Interviewer: The binder covers a patch of loops and an adjoining helical stretch on a bacterial CoA-binding domain-containing protein.

The target sequence is: MESCRLGFGEISKEDEEIVKEILKMKTIAVVGLSPKPDRPSFDVAQYMQSKGYKIVPVRPGVSEILGEKCYARLEDIPFEVDVVDIFRNAKDCPAVVESALKIKPKAIWLQEDIISPESKKMTEGTGILFIMDYCLKKAYQKYIEGTLR

The starting 71-residue minibinder is: QYLEEIEEMEPILERILRELEEELGPDHELTEDLRDFLKNAREQFPDEEARLKAFRDMAAYMERFMRYRRQ

Co-folded model of the target and the binder:
Amino acid sequence: MESCRLGFGEISKEDEEIVKEILKMKTIAVVGLSPKPDRPSFDVAQYMQSKGYKIVPVRPGVSEILGEKCYARLEDIPFEVDVVDIFRNAKDCPAVVESALKIKPKAIWLQEDIISPESKKMTEGTGILFIMDYCLKKAYQKYIEGTLR
Amino acid sequence: QYLEEIEEMEPILERILRELEEELGPDHELTEDLRDFLKNAREQFPDEEARLKAFRDMAAYMERFMRYRRQ
């Protein structure tokens, strides 16, 4: 039930401002991006790519997803990343955030239904924007396209 | 040379796969990721040096997540 929300959901004013700032960025590393078209991570990444974002897949054991070279680790990406977008179970997010901190993105985003207070705490004092429990695709639809309430 | 190291790593990853199947279930995302990798590694990484790196990366990945989950 909690893994399948209709619409974008309620958002605090503070989080709303962070979301709007993130949507202005360009390069998104998607951690846990599946090559299987029926997975939520593929759907979201494909959607954002269709809107002009540069998608950088991050998943060990796969060479390419959505026409982009797939990297095993965030640390292997040889260029700057604006957003680290995470599709991993909440228990696994601190390990991913540890890697993300090493590459110093502008933002870290945990997708819908992924709530990790530890991950949020790891970003305090770093200057990195942090969002969790929101869908990046739905955020774009709501704030850029105006097609989702 | 690279093949020999790959052959040494295969049983290590297969043991990890069995542990994932037992602890998380055969349909869990991590279990599927490792299973798919072992099935498709030669096709995904035809270059042996790249394939060895992929094996090492996968092992490190799985060990890191298992460490965090058991805290």

What does that surface offer?

Designer: The target's loops carry basic Lys36, Arg39, Arg59 and Arg88, plus an uncharged run from Pro60 to Ser63. Its helical part presents Pro94 and Ala95 between acidic Asp92 and Glu98. All structures and outcomes here are computed, not measured. Each variant is compared with the reference, the best design so far.

Interviewer: Binder Tyr68 rests on target Pro94 and Ala95 and hydrogen-bonds to Glu98. How does Tyr68 to Phe change affinity?

Designer: It probably leaves it about unchanged, so the reference stays. The variant's pose is uncertain, though the result suggests the hydroxyl is dispensable.

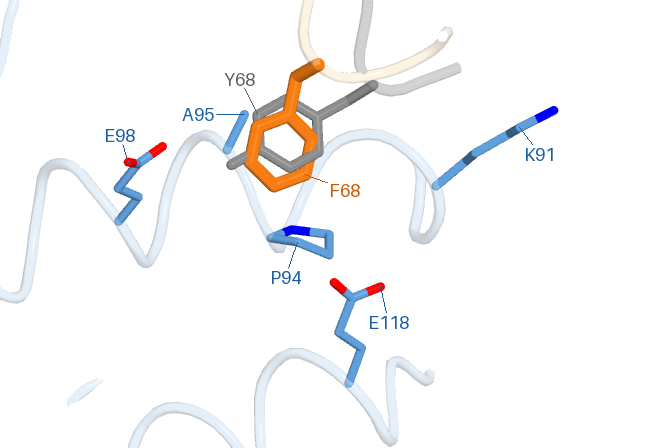
Tyr68 to Phe, with the old side chain gray, the new one orange, and target residues including Pro94, Ala95 and Glu98 blue. In every panel, a dashed line is a polar contact in that particular model; a bond that most other predictions lack is treated as absent in the text.

Interviewer: Binder Glu32 forms a salt bridge with target Arg39. After Glu32 to Trp, how does binding compare?

Designer: It is predicted to be worse than the reference. Tryptophan cannot be placed reliably, but losing the charge pair is a plausible cost.

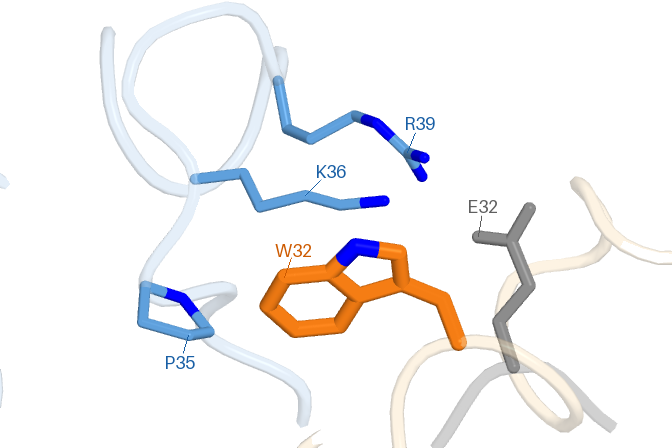
Glu32 to Trp, beside target Pro35, Lys36 and Arg39.

Interviewer: Binder Glu29 pairs with target Arg88, while Phe65 lies against target Asp92, Ala95 and Val96. How would you classify Glu29 to Ala with Phe65 to Met?

Designer: Affinity-enhancing in the prediction, so both carry forward. Ala29 only grazes target Arg88 and Asn89, Met65 sits on Ala95, and binder His28 now packs against Asn89. Flexible methionine may fit better than a ring, but neither mutation can be credited alone.

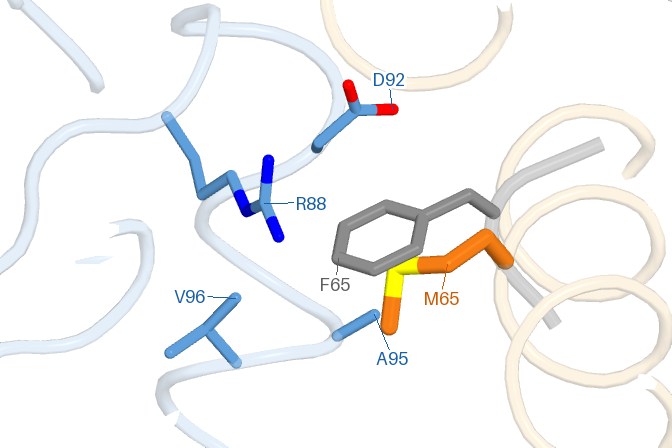
Phe65 to Met, with target Arg88, Asp92, Ala95 and Val96.

Interviewer: Tyr61, in the binder's third helix, touches target Pro60 and hydrogen-bonds to Arg88. How does Tyr61 to Phe affect the bound state?

Designer: The modelled bound state is greatly destabilised. No dependable pose emerges, but only the hydroxyl is removed, which points to its bond with Arg88.

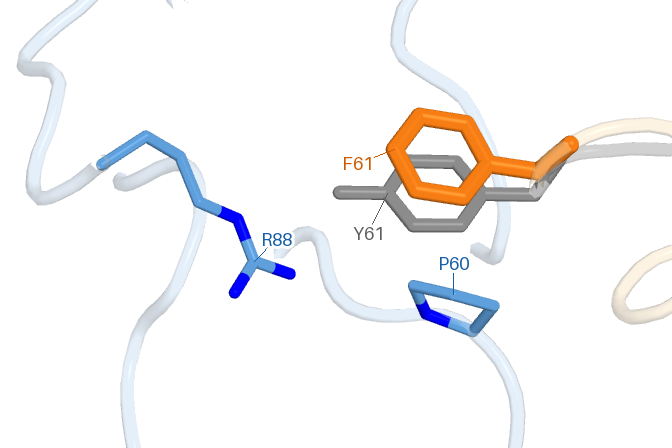
Tyr61 to Phe, overlaid on the reference pose, with target Pro60 and Arg88.

Interviewer: Binder Phe37 meets target Gly61, and loop residue Phe45 covers target Gly61, Val62 and Ser63. What do Phe37 to His and Phe45 to Leu do to the complex?

Designer: They are expected to weaken it sharply. The new contacts are uncertain. This uncharged loop may need broad, nonpolar rings over it, though the two effects cannot be separated.

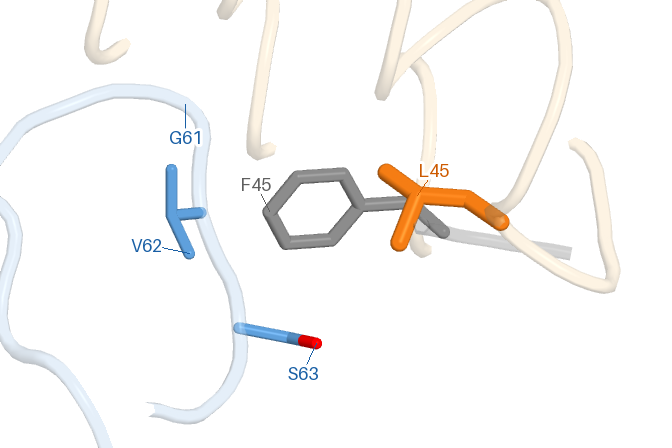
Phe45 to Leu, overlaid on the reference pose, with target Gly61, Val62 and Ser63.

Interviewer: Binder Asp36 pairs with target Lys36, and binder Gln44 hydrogen-bonds to target Ser63. How do Asp36 to Glu and Gln44 to Ser change affinity?

Designer: They probably lower it a great deal. Without a trustworthy pose, I can only suggest that serine falls short of Ser63, or that the longer acid pairs poorly.

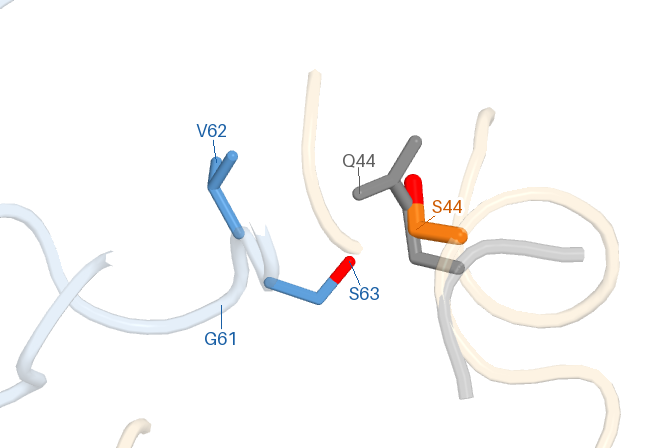
Gln44 to Ser, near target Gly61, Val62 and Ser63.

Interviewer: Binder Gln1 has no lasting target contact, and Tyr68 now lies on target Pro94, Ala95 and Glu98. Following Gln1 to Asn and Tyr68 to Phe, how does the binder compare?

Designer: It is predicted to bind better and becomes the reference. Asn1 has no steady partner either, Phe68 keeps the same packing, and binder Arg64 settles on target Ala95 while losing a salt bridge to Glu75. Phe68 alone was neutral earlier, so Asn1 or the changed background may matter; the contacts don't say which.

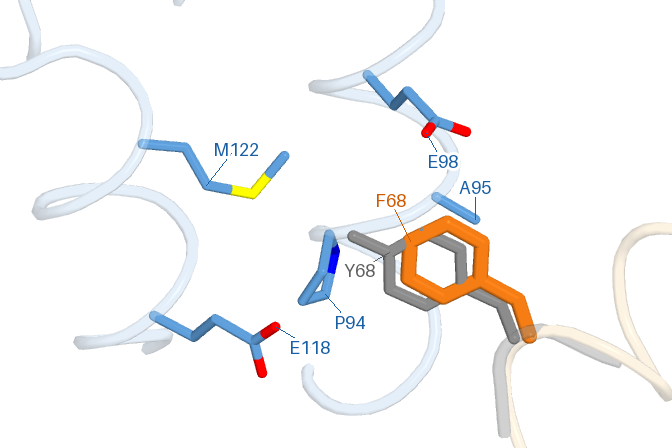
Tyr68 to Phe, with target residues including Pro94, Ala95 and Glu98.

Interviewer: His28, in a binder loop, touches and hydrogen-bonds to target Asn89. How would you classify His28 to Leu?

Designer: As affinity-reducing, by prediction. Leucine still touches Asn89 but cannot make the hydrogen bond, which may explain the drop. Binder Arg64 also loses its hold on target Ala95.

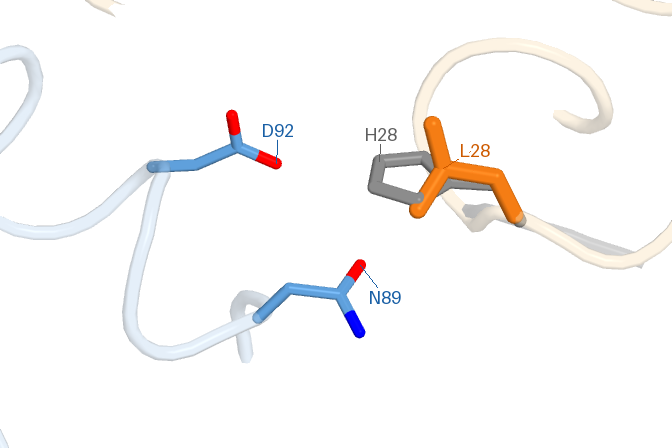
His28 to Leu, beside target Asn89 and Asp92.

Interviewer: Binder Met65 now sits against target Asp92 and Ala95. What is the impact of Met65 to Ser on the bound state?

Designer: It is strongly destabilised, as modelled. Serine makes no persistent contact, probably being too short. Binder His28 also loses its bond to target Asn89, and Phe68 its contact with target Glu98.

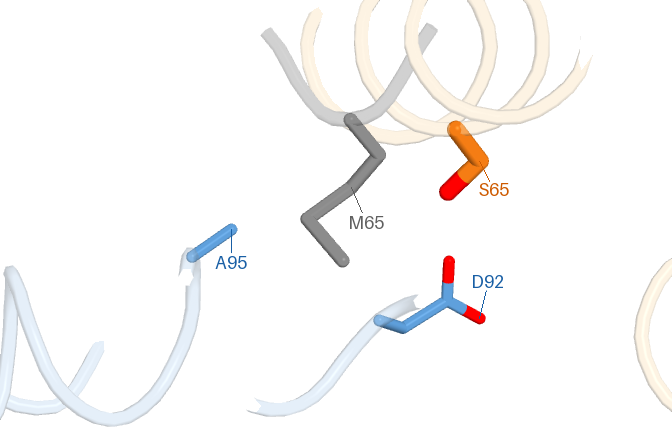
Met65 to Ser, with target Asp92 and Ala95.

Interviewer: Binder Leu30 just brushes target Asp92, which Met65 contacts along with Ala95. What do Leu30 to Glu and Met65 to Leu do to the complex's strength?

Designer: They are predicted to weaken it. Glu30 gains a salt bridge to target Arg88, but Leu65 hardly reaches Asp92, and both it and binder Arg64 lose Ala95. The lost packing may outweigh the new pair.

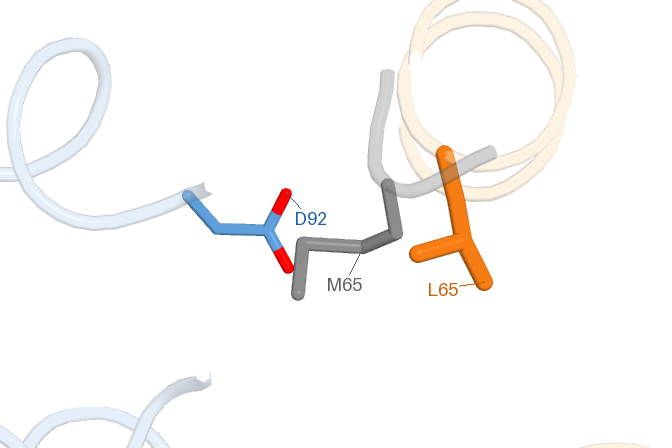
Met65 to Leu near target Asp92, with the reference binder overlaid on the variant's pose.

Interviewer: Binder Phe68 spans target Pro94, Ala95 and Glu98. How does Phe68 to Val change affinity?

Designer: It probably lowers it. Valine reaches only Ala95, suggesting that this helical surface needs the breadth of a ring.

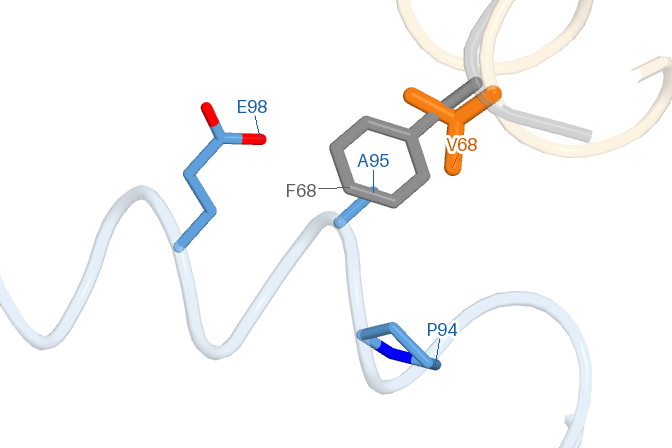
Phe68 to Val, with target Pro94, Ala95 and Glu98.

Interviewer: Binder Tyr61 still engages target Pro60 and Arg88. After Tyr61 to Met, how does binding compare with the reference?

Designer: Predicted binding is far worse. Methionine keeps the Pro60 contact but not the Arg88 hydrogen bond, again implicating the hydroxyl.

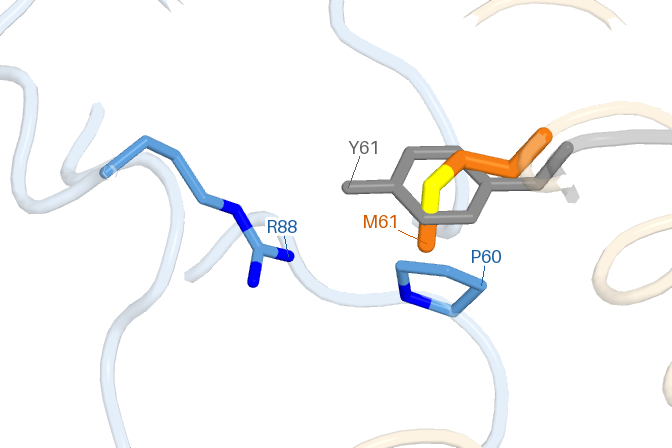
Tyr61 to Met, beside target Pro60 and Arg88.

Interviewer: Binder Arg64 rests on target Ala95, hydrogen-bonds to its backbone and to Ser99, and pairs with Glu98. How would you classify Arg64 to Tyr?

Designer: It is computed to be affinity-enhancing, and it is kept. Tyrosine preserves the Ala95 and Ser99 interactions and hydrogen-bonds to Glu98 in place of the salt bridge. Its stiffer side chain may reach the same partners with less loss of freedom.

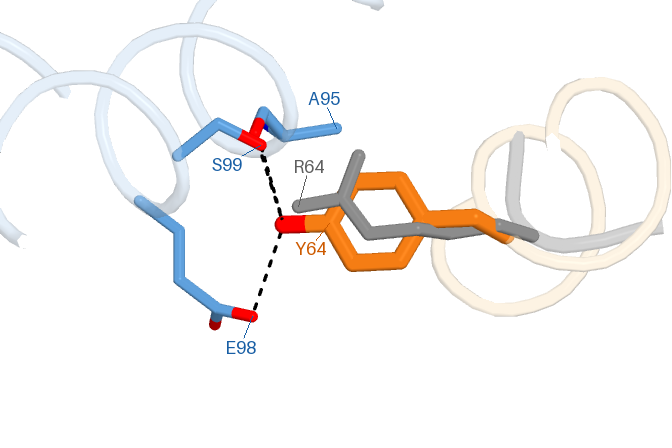
Arg64 to Tyr, with target Ala95, Glu98 and Ser99.

Interviewer: Binder Tyr64 holds those partners, and His28 bonds to target Asn89. How do His28 to Phe and Tyr64 to Ala affect the bound state?

Designer: They are expected to destabilise it severely. Phe28 touches Asn89 without a hydrogen bond, and Ala64 scarcely meets Ala95. Either loss could contribute.

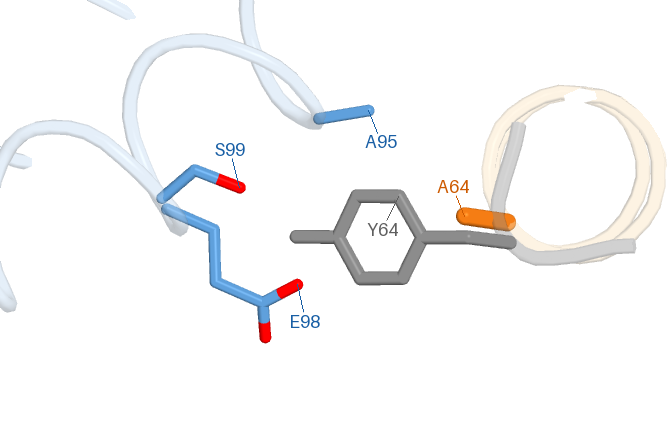
Tyr64 to Ala, with target Ala95, Glu98 and Ser99.

Interviewer: Ala29, in the binder's second helix, skims target Arg88 and Asn89. What does Ala29 to Asp do to the complex?

Designer: It strengthens it in the prediction, giving a new reference. Aspartate forms a salt bridge with Arg88 and a hydrogen bond to Asn89, apparently outweighing the nearby negative charge of target Asp92. Glutamate also paired with Arg88, but it was replaced alongside another mutation, so that earlier gain is no evidence against an acid here.

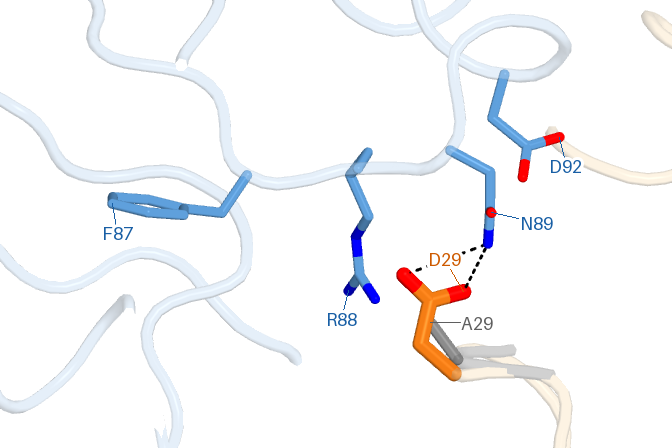
Ala29 to Asp, among target Phe87, Arg88, Asn89 and Asp92.

Interviewer: Binder Leu30 lightly touches target Arg88 and Asp92. How does Leu30 to Tyr change affinity?

Designer: It probably lowers it steeply. The ring presses against both residues, while binder Met65 loses its contact with Asp92. The extra bulk may disturb the neighbouring fit.

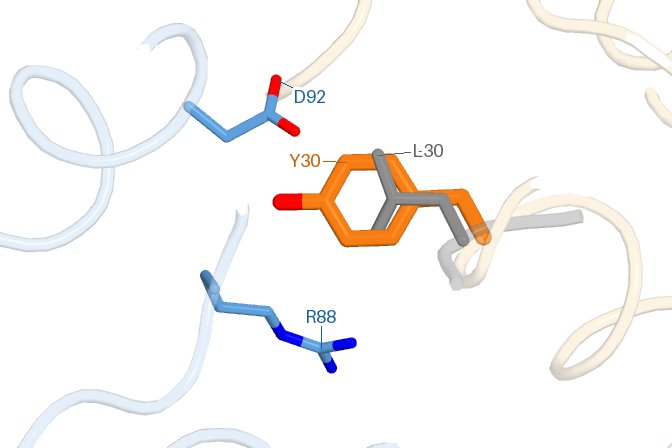
Leu30 to Tyr, beside target Arg88 and Asp92.

Interviewer: Binder Lys39 has no steady partner on the target. Following Lys39 to Glu, how does the binder compare?

Designer: It is predicted to bind comparably, so lysine stays. Glutamate finds no partner either, which likely explains why reversing the charge matters little.

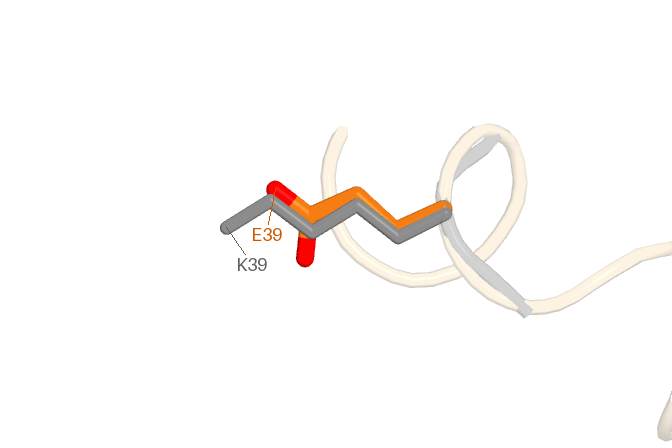
Lys39 to Glu, with no target residue close enough to draw.

Interviewer: Binder Asp33 forms salt bridges with target Arg59 and Arg88. How would you classify Asp33 to Glu?

Designer: Affinity-enhancing, as modelled, and it carries forward. Glutamate keeps the Arg88 bridge and lies against Arg59, which loses its bridges to this position and to binder Asp36. The longer side chain may fit better, though the contacts don't fully explain the gain.

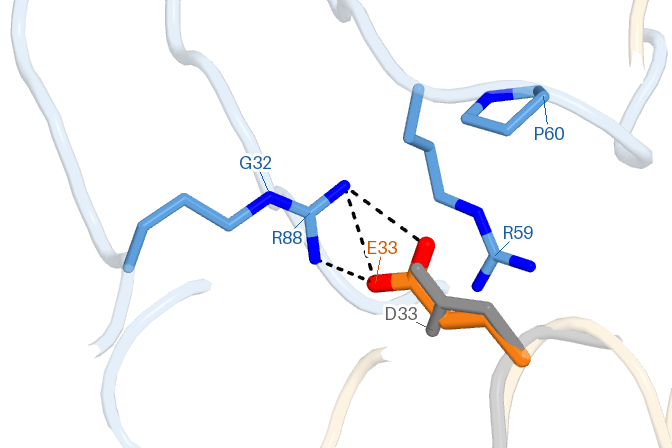
Asp33 to Glu, with target Gly32, Arg59, Pro60 and Arg88.

Interviewer: Binder Tyr61 remains on target Pro60, bonded to Arg88. What does Tyr61 to Leu do to the complex's strength?

Designer: It is expected to weaken it. Leucine retains only Pro60, and binder Met65 comes away from target Ala95. Like phenylalanine and methionine, leucine lacks the hydroxyl, the likely common cause.

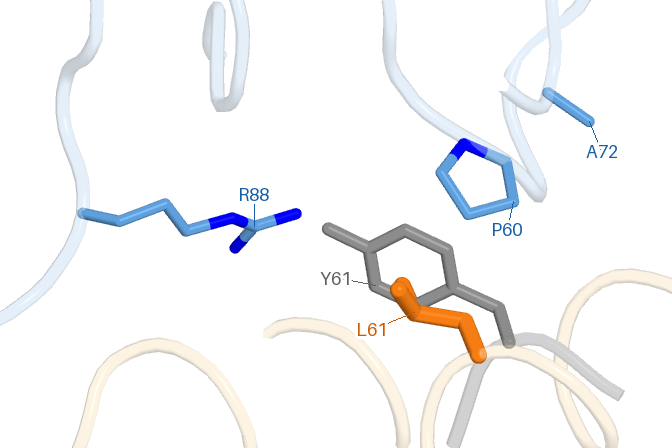
Tyr61 to Leu, with target Pro60, Ala72 and Arg88.

Interviewer: Which design comes out best overall?

Designer: The one carrying Asn1, Asp29, Glu33, Tyr64, Met65 and Phe68. It is predicted to bind far better than the start, with a confidently modelled interface.

Its sequence is: NYLEEIEEMEPILERILRELEEELGPDHDLTEELRDFLKNAREQFPDEEARLKAFRDMAAYMEYMMRFRRQ

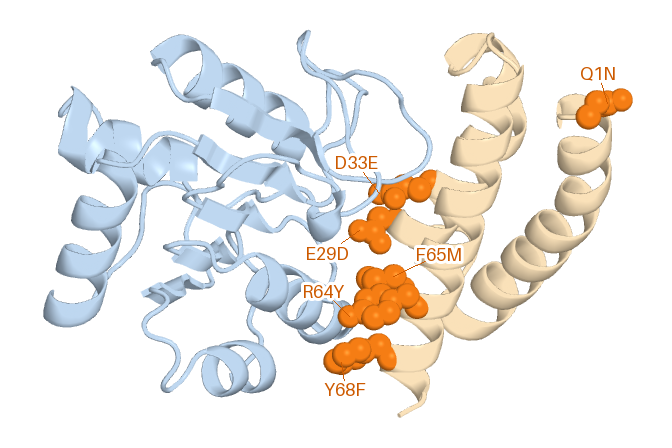
The final complex, with the target pale blue, the binder pale orange, and side chains that differ from the start as orange spheres.

Interviewer: What does this target want from a binder?

Designer: The predictions favor acids along the binder's second helix: Asp29 and Glu33 for target Arg88, and Glu32 and Asp36 for the target's Lys36 and Arg39 patch. Nearby, they prefer a hydrogen-bonding histidine at binder position 28. They also favor keeping binder Phe37, Gln44 and Phe45 over target Gly61 to Ser63, though the evidence for these, as for Asp36, comes from paired mutations.

On the third helix, they favor Tyr61, with its ring on target Pro60 and its hydroxyl bonded to Arg88. Around target Ala95, they favor Tyr64 for both packing and hydrogen bonds, a long, flexible Met65, and an aromatic ring at position 68.

They argue against losing the hydroxyl at binder position 61, shrinking 65 or 68, swapping the acid at 32 for a large ring, or adding bulk at 30. An extra salt bridge seems a poor trade when packing on target Ala95 is lost with it.